Redesigning a Nanobody Against Flagellar Protein FlbD

The nanobody in this example covers a patch of strands and neighbouring loops on the bacterial flagellar protein FlbD, where charged and hydrophobic side chains lie close together. All structures and outcomes described here come from computation, not experiment.

Target sequence: MILLTRINGEAFALNPDLIERVEETPDTHITLVDGKHLMVTESLNDVIDAIRRDRATVLALASEVADEVIAADDPEDPNVVPLTTRR

Starting nanobody: QVQLVESGGGLVQAGGSLRLSCGASGTNFDIYLWGWYRQASGKQRELVASISSKDYTIYADSVKGRFTISRDNAKNTVYLQMNSLKPEDTAVYYCKAYTDYDDDDYDYWGQGTQVTVSS

Computed backbone of the complex, before any changes:
Amino acid sequence: MILLTRINGEAFALNPDLIERVEETPDTHITLVDGKHLMVTESLNDVIDAIRRDRATVLALASEVADEVIAADDPEDPNVVPLTTRR
Amino acid sequence: QVQLVESGGGLVQAGGSLRLSCGASGTNFDIYLWGWYRQASGKQRELVASISSKDYTIYADSVKGRFTISRDNAKNTVYLQMNSLKPEDTAVYYCKAYTDYDDDDYDYWGQGTQVTVSS
Repeated sequence: MILLTRINGEAFALNPDLIERVEETPDTHITLVDGKHLMVTESLNDVIDAIRRDRATVLALASEVADEVIAADDPEDPNVVPLTTRR
Repeated sequence: QVQLVESGGGLVQAGGSLRLSCGASGTNFDIYLWGWYRQASGKQRELVASISSKDYTIYADSVKGRFTISRDNAKNTVYLQMNSLKPEDTAVYYCKAYTDYDDDDYDYWGQGTQVTVSS
């Protein structure tokens, strides 16, 4: 989920997987996969950065959760591996 | 569908004043935000001022204290009072209206009106 602000000032959360495209004309227009439009105060680059940060945060948390499971549950289970994407 | 018609542009000397008007017509629309934008030759279109349905206003730094946005709900019209005009204010000025229906945002542009400020 990414936090955005509608052009009228109202904050909302958007599932970034629902975004088809983002355009700046000159307001930022988000077209959803169902064809609906959202207009937001964030720039095109801010929306792109928010999506990238959301994805990076999910990957980092997944690595931490995997390490906690290995440490707390069954260290001898060969199917439990760290989710670290760095290698 | 919403149609926007702008008026009030023209030629004026530096230090002069103009008042732009933009009227909306159509069916089944509630405008929650109005915007005035301008585009100088060779430049990108930029926000000049906006006003919400609750009368909250935003101004570009370059026009603060000189320009005033207002609206008349009875006439479904937005205005831009432009005072102390400078040659840098020369541009095509566009009205924009923002509506929504069933969580789907719509925007509508006017045709543009030329404002020319001579020194």

Residues are numbered sequentially along each chain, not by an antibody scheme. The binder's CDR3 runs along the target strand from Lys36 to Met39 and also reaches target Arg6 and Asp27. CDR1 rests on target Ile7 and Asn8, and the framework meets the loop bearing target Pro26 and Asp27. Substitutions are always in the binder, and each mutant is compared with the parent sequence, the best design up to that point.

1. According to the prediction, L33R/D103Y makes the binder worse at holding the target. In the parent, Leu33 of CDR1 packs against target Ile7, while Asp103 of CDR3 only grazes target Lys36, His37 and Leu38. The mutant has no reliable bound structure, so neither substitution can be singled out.

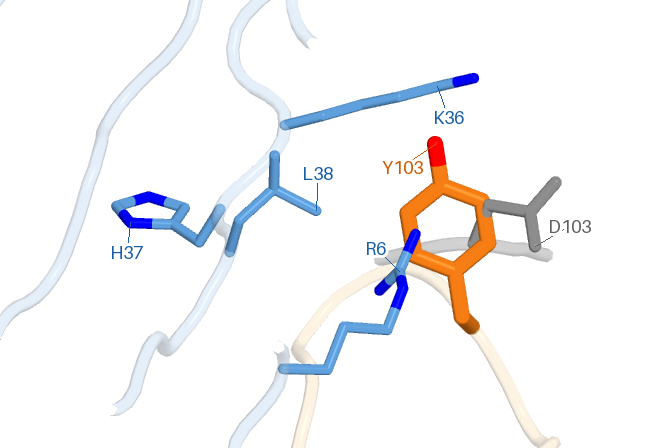
D103Y beside target Arg6, Lys36, His37 and Leu38, with the old side chain gray, the new one orange and target residues blue. Dashes in these pictures mark polar contacts in a single prediction; some don't hold up in repeat predictions, and the text doesn't count them.

2. Against the parent sequence, K96R/D105E likely loses on binding. In CDR3, Lys96 forms a salt bridge with target Asp27. Asp105 forms one with target Arg6, pairs its backbone with His37, packs on Leu38 and Met39, and hydrogen-bonds to the Met39 backbone. Both substitutions conserve charge, yet the complex becomes uncertain, suggesting that side-chain geometry matters at one site or both.

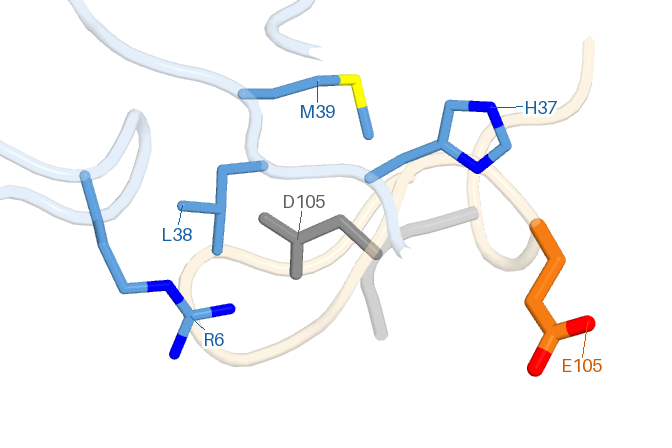
D105E, overlaid on the parent's pose, with target Arg6, His37, Leu38 and Met39.

3. L33R/Y56I/D103Y/D107W makes the predicted interaction with the target stronger. Arg33 keeps the packing on target Ile7 and adds a hydrogen bond to its backbone. Tyr103 touches the target only lightly, and position 56 in CDR2 makes no steady contact before or after. In CDR3, Asp107 packed only on target Met39, whereas the broad indole of Trp107 also covers His29 and His37. Since L33R/D103Y alone fared worse, Trp107 is the likeliest source of the gain, although it is not isolated here. This mutant becomes the parent sequence.

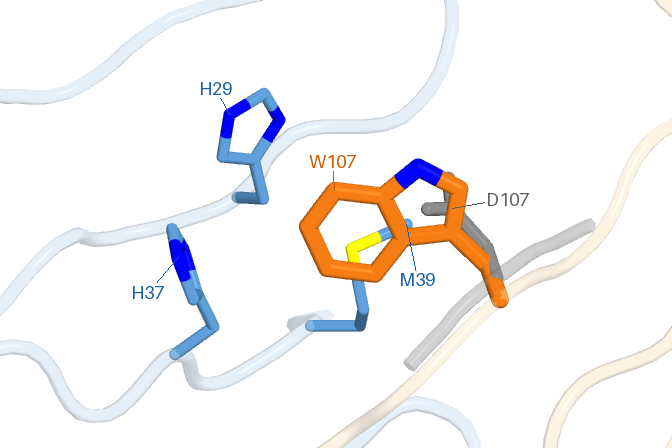
D107W with target His29, His37 and Met39.

4. The reversion Y103D may render the binder far less potent at binding the target. Tyr103 merely brushes target Arg6, Lys36, His37 and Leu38, yet restoring aspartate leaves no dependable pose. Such light contacts do not explain so large a loss.

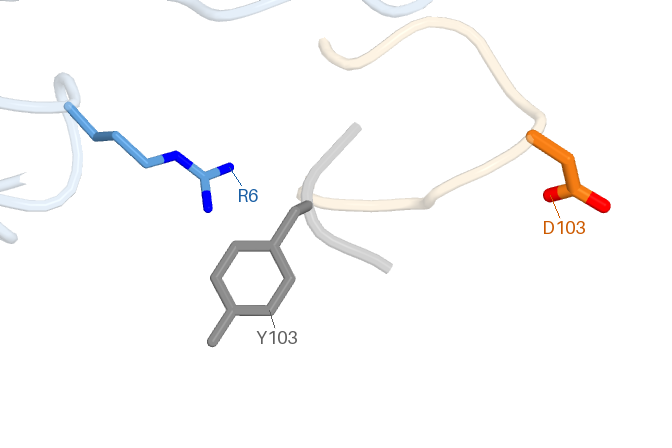
Y103D, overlaid on the parent's pose, with target Arg6.

5. According to the prediction, Y98F makes the binder much worse at holding the target. Tyr98 of CDR3 packs on target Ile7 and Met39 and hydrogen-bonds to Asp27. Phenylalanine lacks only the hydroxyl, but the mutant cannot be placed with confidence, so this particular parent may rely on that bond.

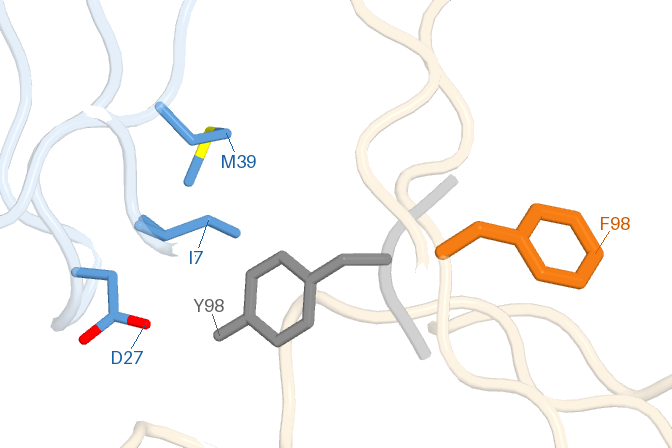
Y98F with target Ile7, Asp27 and Met39.

6. Against the parent sequence, D104E likely loses heavily on binding. Asp104 of CDR3 packs on target Lys36 and hydrogen-bonds to the backbone of His37. With glutamate, no convincing complex emerges. Negative charge alone is evidently not enough, and the more flexible side chain may settle poorly against the strand.

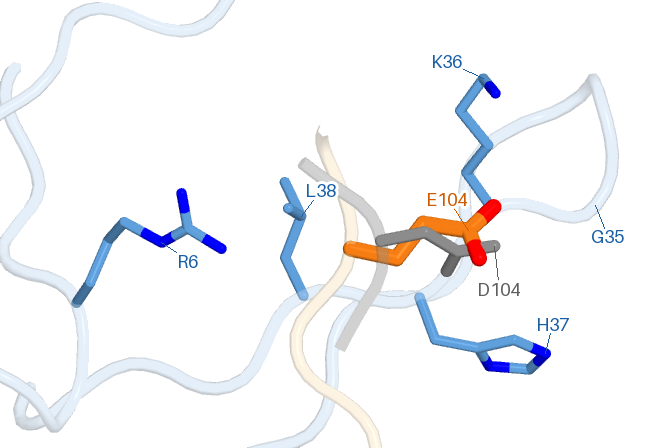
D104E with target Arg6, Gly35, Lys36, His37 and Leu38.

7. Y103W makes the modelled interaction with the target stronger. Where tyrosine barely reached the surface, Trp103 packs on target Arg6 and Phe12. A larger ring system suits these neighbours, since it can lie against both an arginine side chain and another aromatic ring. The substitution is carried into the parent sequence.

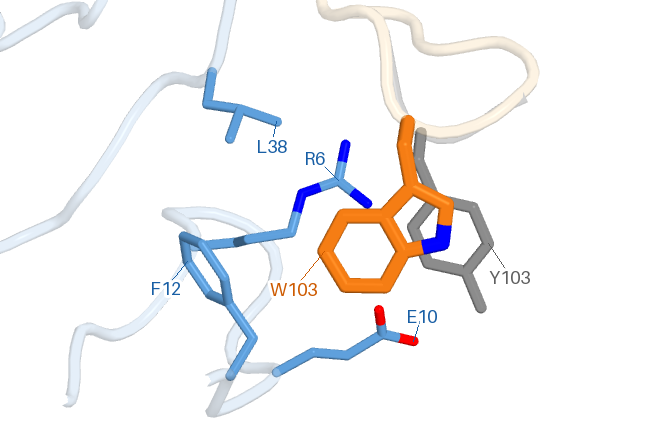
Y103W with target Arg6, Glu10, Phe12 and Leu38.

8. D104G/D105E may leave the binder far less potent at binding the target. Both aspartates hold CDR3 against the target strand around His37, and the mutant has no well-defined pose. Glycine may loosen the loop and glutamate may misplace the carboxylate that meets target Arg6, but the effects cannot be separated.

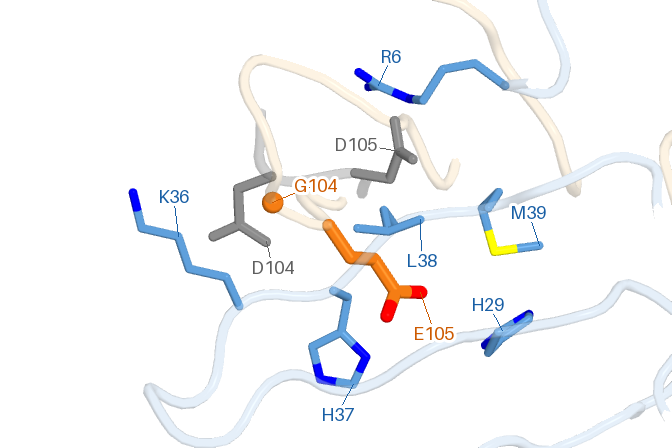
D104G/D105E with target Arg6, His29, Lys36, His37, Leu38 and Met39.

9. According to the prediction, R33S/I58Y/W103Y/W107D makes the binder much worse at holding the target. Ile58 of CDR2 has no steady contact, but the other substitutions shrink the side chains that cover target Ile7, Arg6, Phe12, His29, His37 and Met39. No trustworthy pose remains, plausibly because so much packing is removed at once.

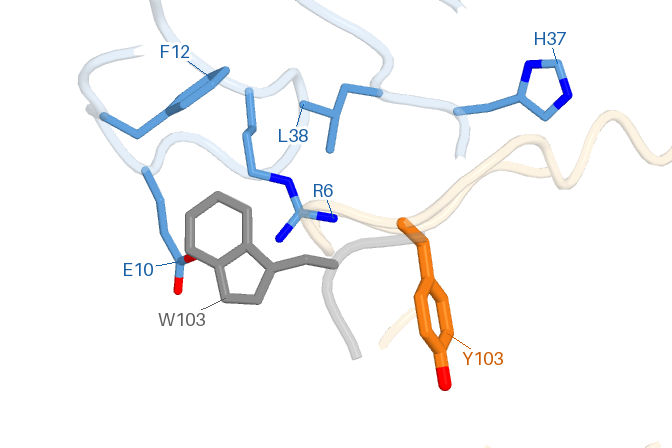
W103Y, overlaid on the parent's pose, with target Arg6, Glu10, Phe12, His37 and Leu38.

10. Against the parent sequence, R33G/W107S likely loses on binding by a wide margin. Gly33 gives up the packing and hydrogen bond to target Ile7, and Ser107 keeps target Met39 but reaches neither histidine. Binder Tyr98 gains packing on target Asp27, which apparently cannot compensate for the two shortened side chains.

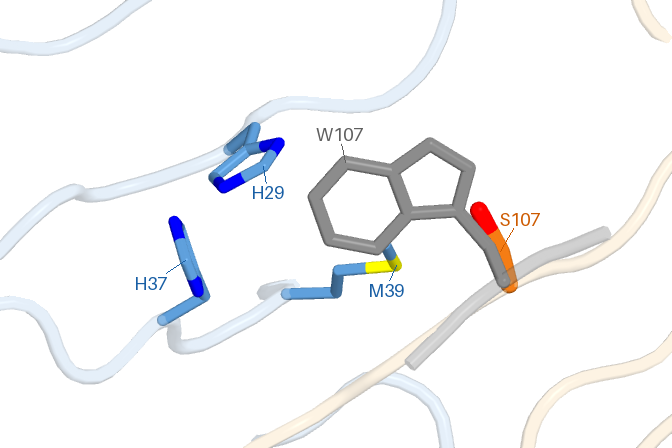
W107S with target His29, His37 and Met39.

11. Y32I/Y98R/D102Y/D105S makes the predicted interaction with the target much weaker. In the parent, Tyr32 of CDR1 packs on target Ile7 and Asn8, and Asp102 of CDR3 holds target Lys36 by a salt bridge and a backbone hydrogen bond. The mutant replaces both, along with the ring at 98 and the carboxylate facing target Arg6 at 105. Its position on the target is uncertain, and no single cause can be assigned.

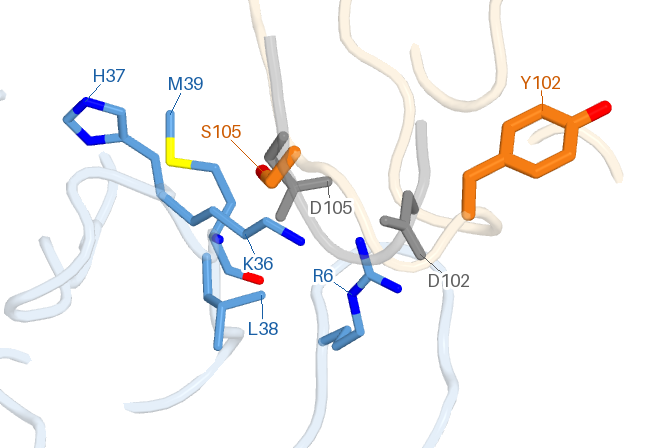
D102Y/D105S, overlaid on the parent's pose, with target Arg6, Lys36, His37, Leu38 and Met39.

12. Y98F/D104Y may render the binder far more potent at binding the target. Phe98 packs on target Asp27 and Met39, giving up the hydrogen bond to Asp27 and the contact with Ile7. Tyr104 packs on target Lys36 without the aspartate's bond to His37. Binder Trp103 gains a backbone hydrogen bond to target Arg6 and packing on Leu38. Meanwhile, binder Arg33 loses its hydrogen bond to target Ile7, Asp100 its salt bridge to target Arg6, and Asp102 its backbone bond to target Lys36. The loop appears to reseat, trading polar contacts for aromatic packing. Y98F fared badly in mutant 5, so its effect probably depends on Tyr104, Trp103 or both. The pair joins the parent sequence.

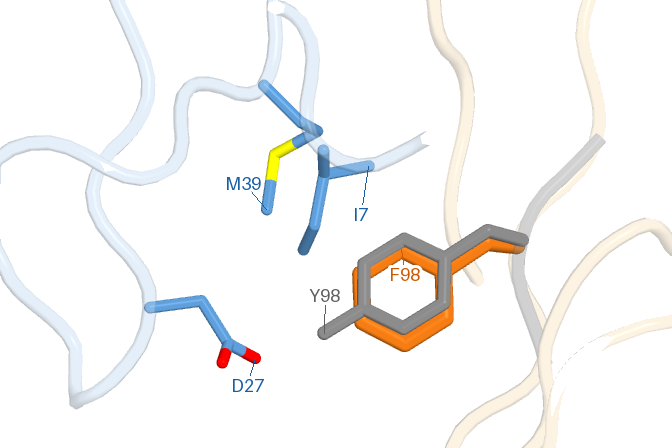
Y98F with target Ile7, Asp27 and Met39.

13. According to the prediction, Y32S makes the binder much worse at holding the target. Tyr32 packs on target Ile7, whereas Ser32 makes no steady contact. Serine is presumably too small and polar to cover this hydrophobic side chain.

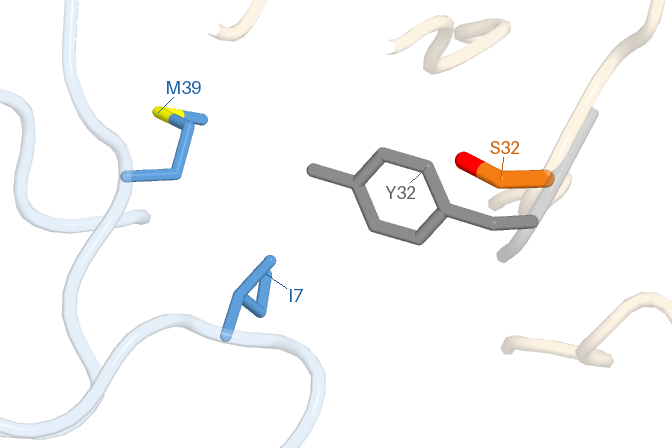
Y32S with target Ile7 and Met39.

14. Against the parent sequence, K96N/F98M/D105K/W107E likely loses badly on binding. It removes the charge paired with target Asp27, puts a positive charge where Asp105 met target Arg6, and strips two rings from around target Met39. Any of these could account for the lack of a credible pose.

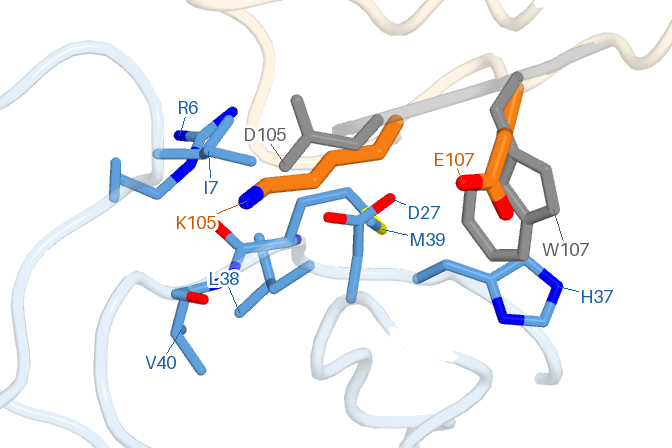
D105K/W107E, overlaid on the parent's pose, with target Arg6, Ile7, Asp27, His37, Leu38, Met39 and Val40.

15. Y104Q makes the computed interaction with the target much weaker. Gln104 still packs on target Lys36. Binder Asp100 and Asp102 regain their bonds to target Arg6 and Lys36, respectively, while Trp103 loses its backbone bond to Arg6. This partial return to the earlier arrangement suggests that the tyrosine ring helps seat the loop, and that this matters more than the recovered polar contacts.

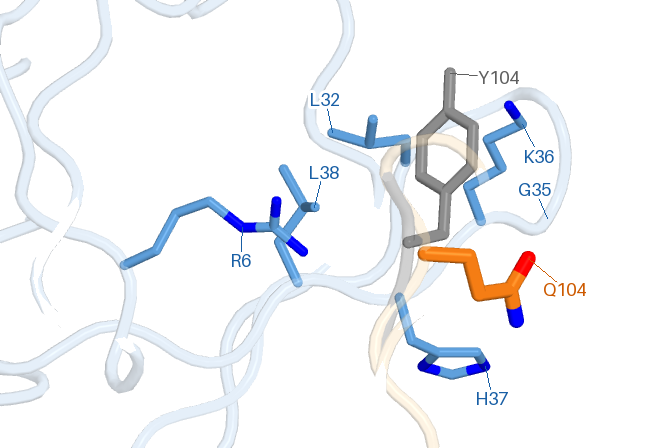
Y104Q with target Arg6, Leu32, Gly35, Lys36, His37 and Leu38.

16. W107V may render the binder far less potent at binding the target. Trp107 spans target His29, His37 and Met39, and with valine the pose is no longer secure. A small branched side chain probably cannot cover this patch, even though it is hydrophobic.

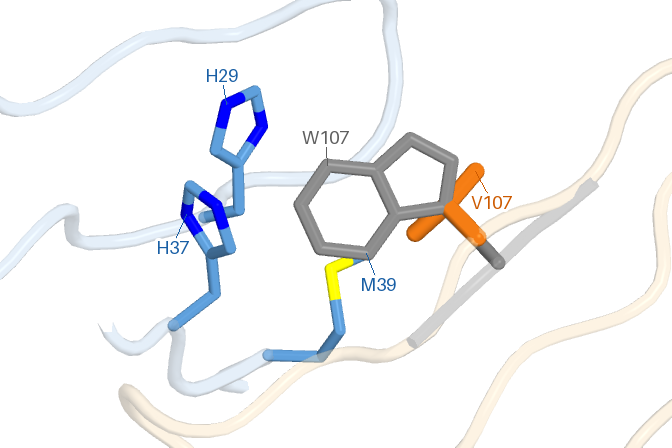
W107V, overlaid on the parent's pose, with target His29, His37 and Met39.

17. According to the prediction, W107F makes the binder much worse at holding the target. Phe107 retains the packing on target His29 and Met39 but loses His37. Aromatic character alone seems insufficient, and the site appears to need the full breadth of the indole.

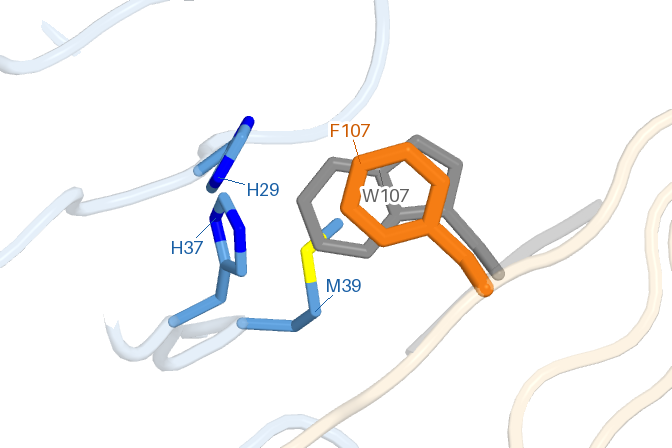
W107F with target His29, His37 and Met39.

18. Against the parent sequence, F98L/D105L likely loses heavily on binding. Leu98 removes the ring that lay on target Asp27 and Met39. Leu105 resembles aspartate in shape but can form neither its salt bridge to target Arg6 nor its side-chain hydrogen bond. The complex is unresolved, and either substitution may be responsible.

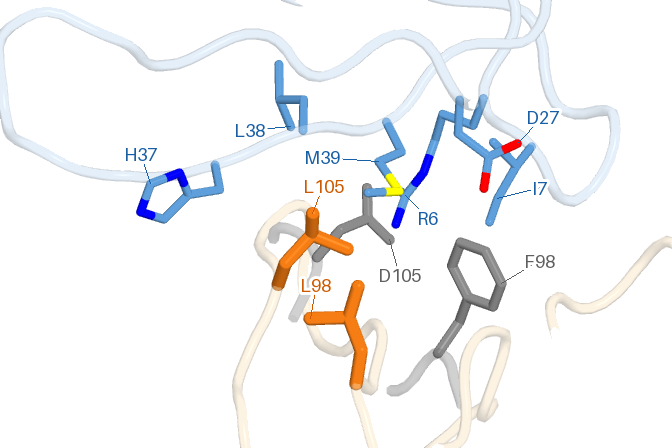
F98L/D105L with target Arg6, Ile7, Asp27, His37, Leu38 and Met39.

19. D105W makes the predicted interaction with the target much weaker, and no reliable pose is found. This mutant isolates Asp105, which bridges to target Arg6 while fitting against His37, Leu38 and Met39. Together with the other mutants altered here, it suggests that the site needs both a short side chain and a negative charge.

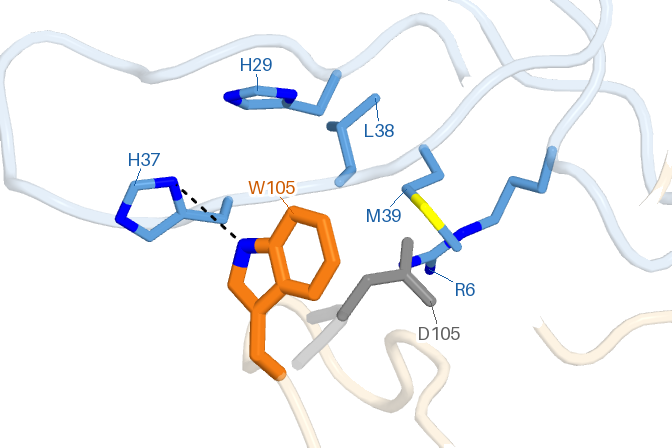
D105W with target Arg6, His29, His37, Leu38 and Met39.

The best design is mutant 12, which differs from the start by L33R/Y56I/Y98F/D103W/D104Y/D107W. It is predicted to bind far better than the starting nanobody, and its interface is modelled with confidence.

Final nanobody: QVQLVESGGGLVQAGGSLRLSCGASGTNFDIYRWGWYRQASGKQRELVASISSKDITIYADSVKGRFTISRDNAKNTVYLQMNSLKPEDTAVYYCKAFTDYDWYDYWYWGQGTQVTVSS

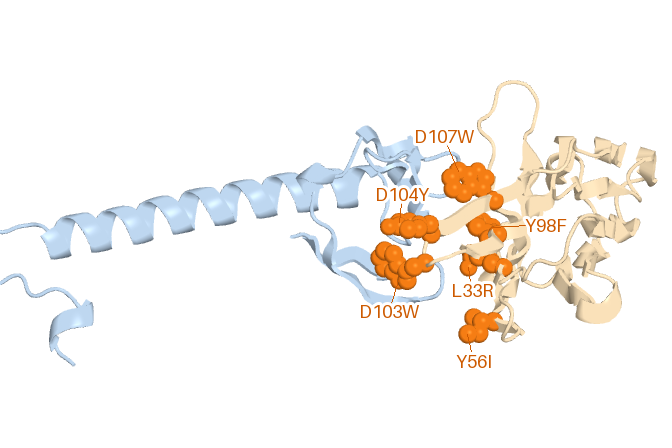
The final complex, with the target pale blue, the binder pale orange and the side chains that differ from the start as orange spheres.

On this target, the predictions favor a CDR3 that combines a small charged anchor with large aromatic side chains. Binder Asp105 is the anchor, pairing with target Arg6 and the backbone of the adjacent strand. Around it, they favor tryptophan at 107 over target His29, His37 and Met39, tryptophan at 103 against target Arg6, Phe12 and Leu38, and tyrosine at 104 along target Lys36. Position 98 suits an aromatic ring near target Asp27 and Met39, with phenylalanine favored only in the company of Trp103 and Tyr104. Binder Tyr32 and Arg33 cover target Ile7, while Lys96 and framework Tyr37 supply polar partners for target Asp27, although of these four only Tyr32 is tested alone. Nothing shows that Ile56 contributes. The predictions argue against replacing Asp105, shrinking the rings at 32, 103 or 107, and placing glutamate or glutamine at 104.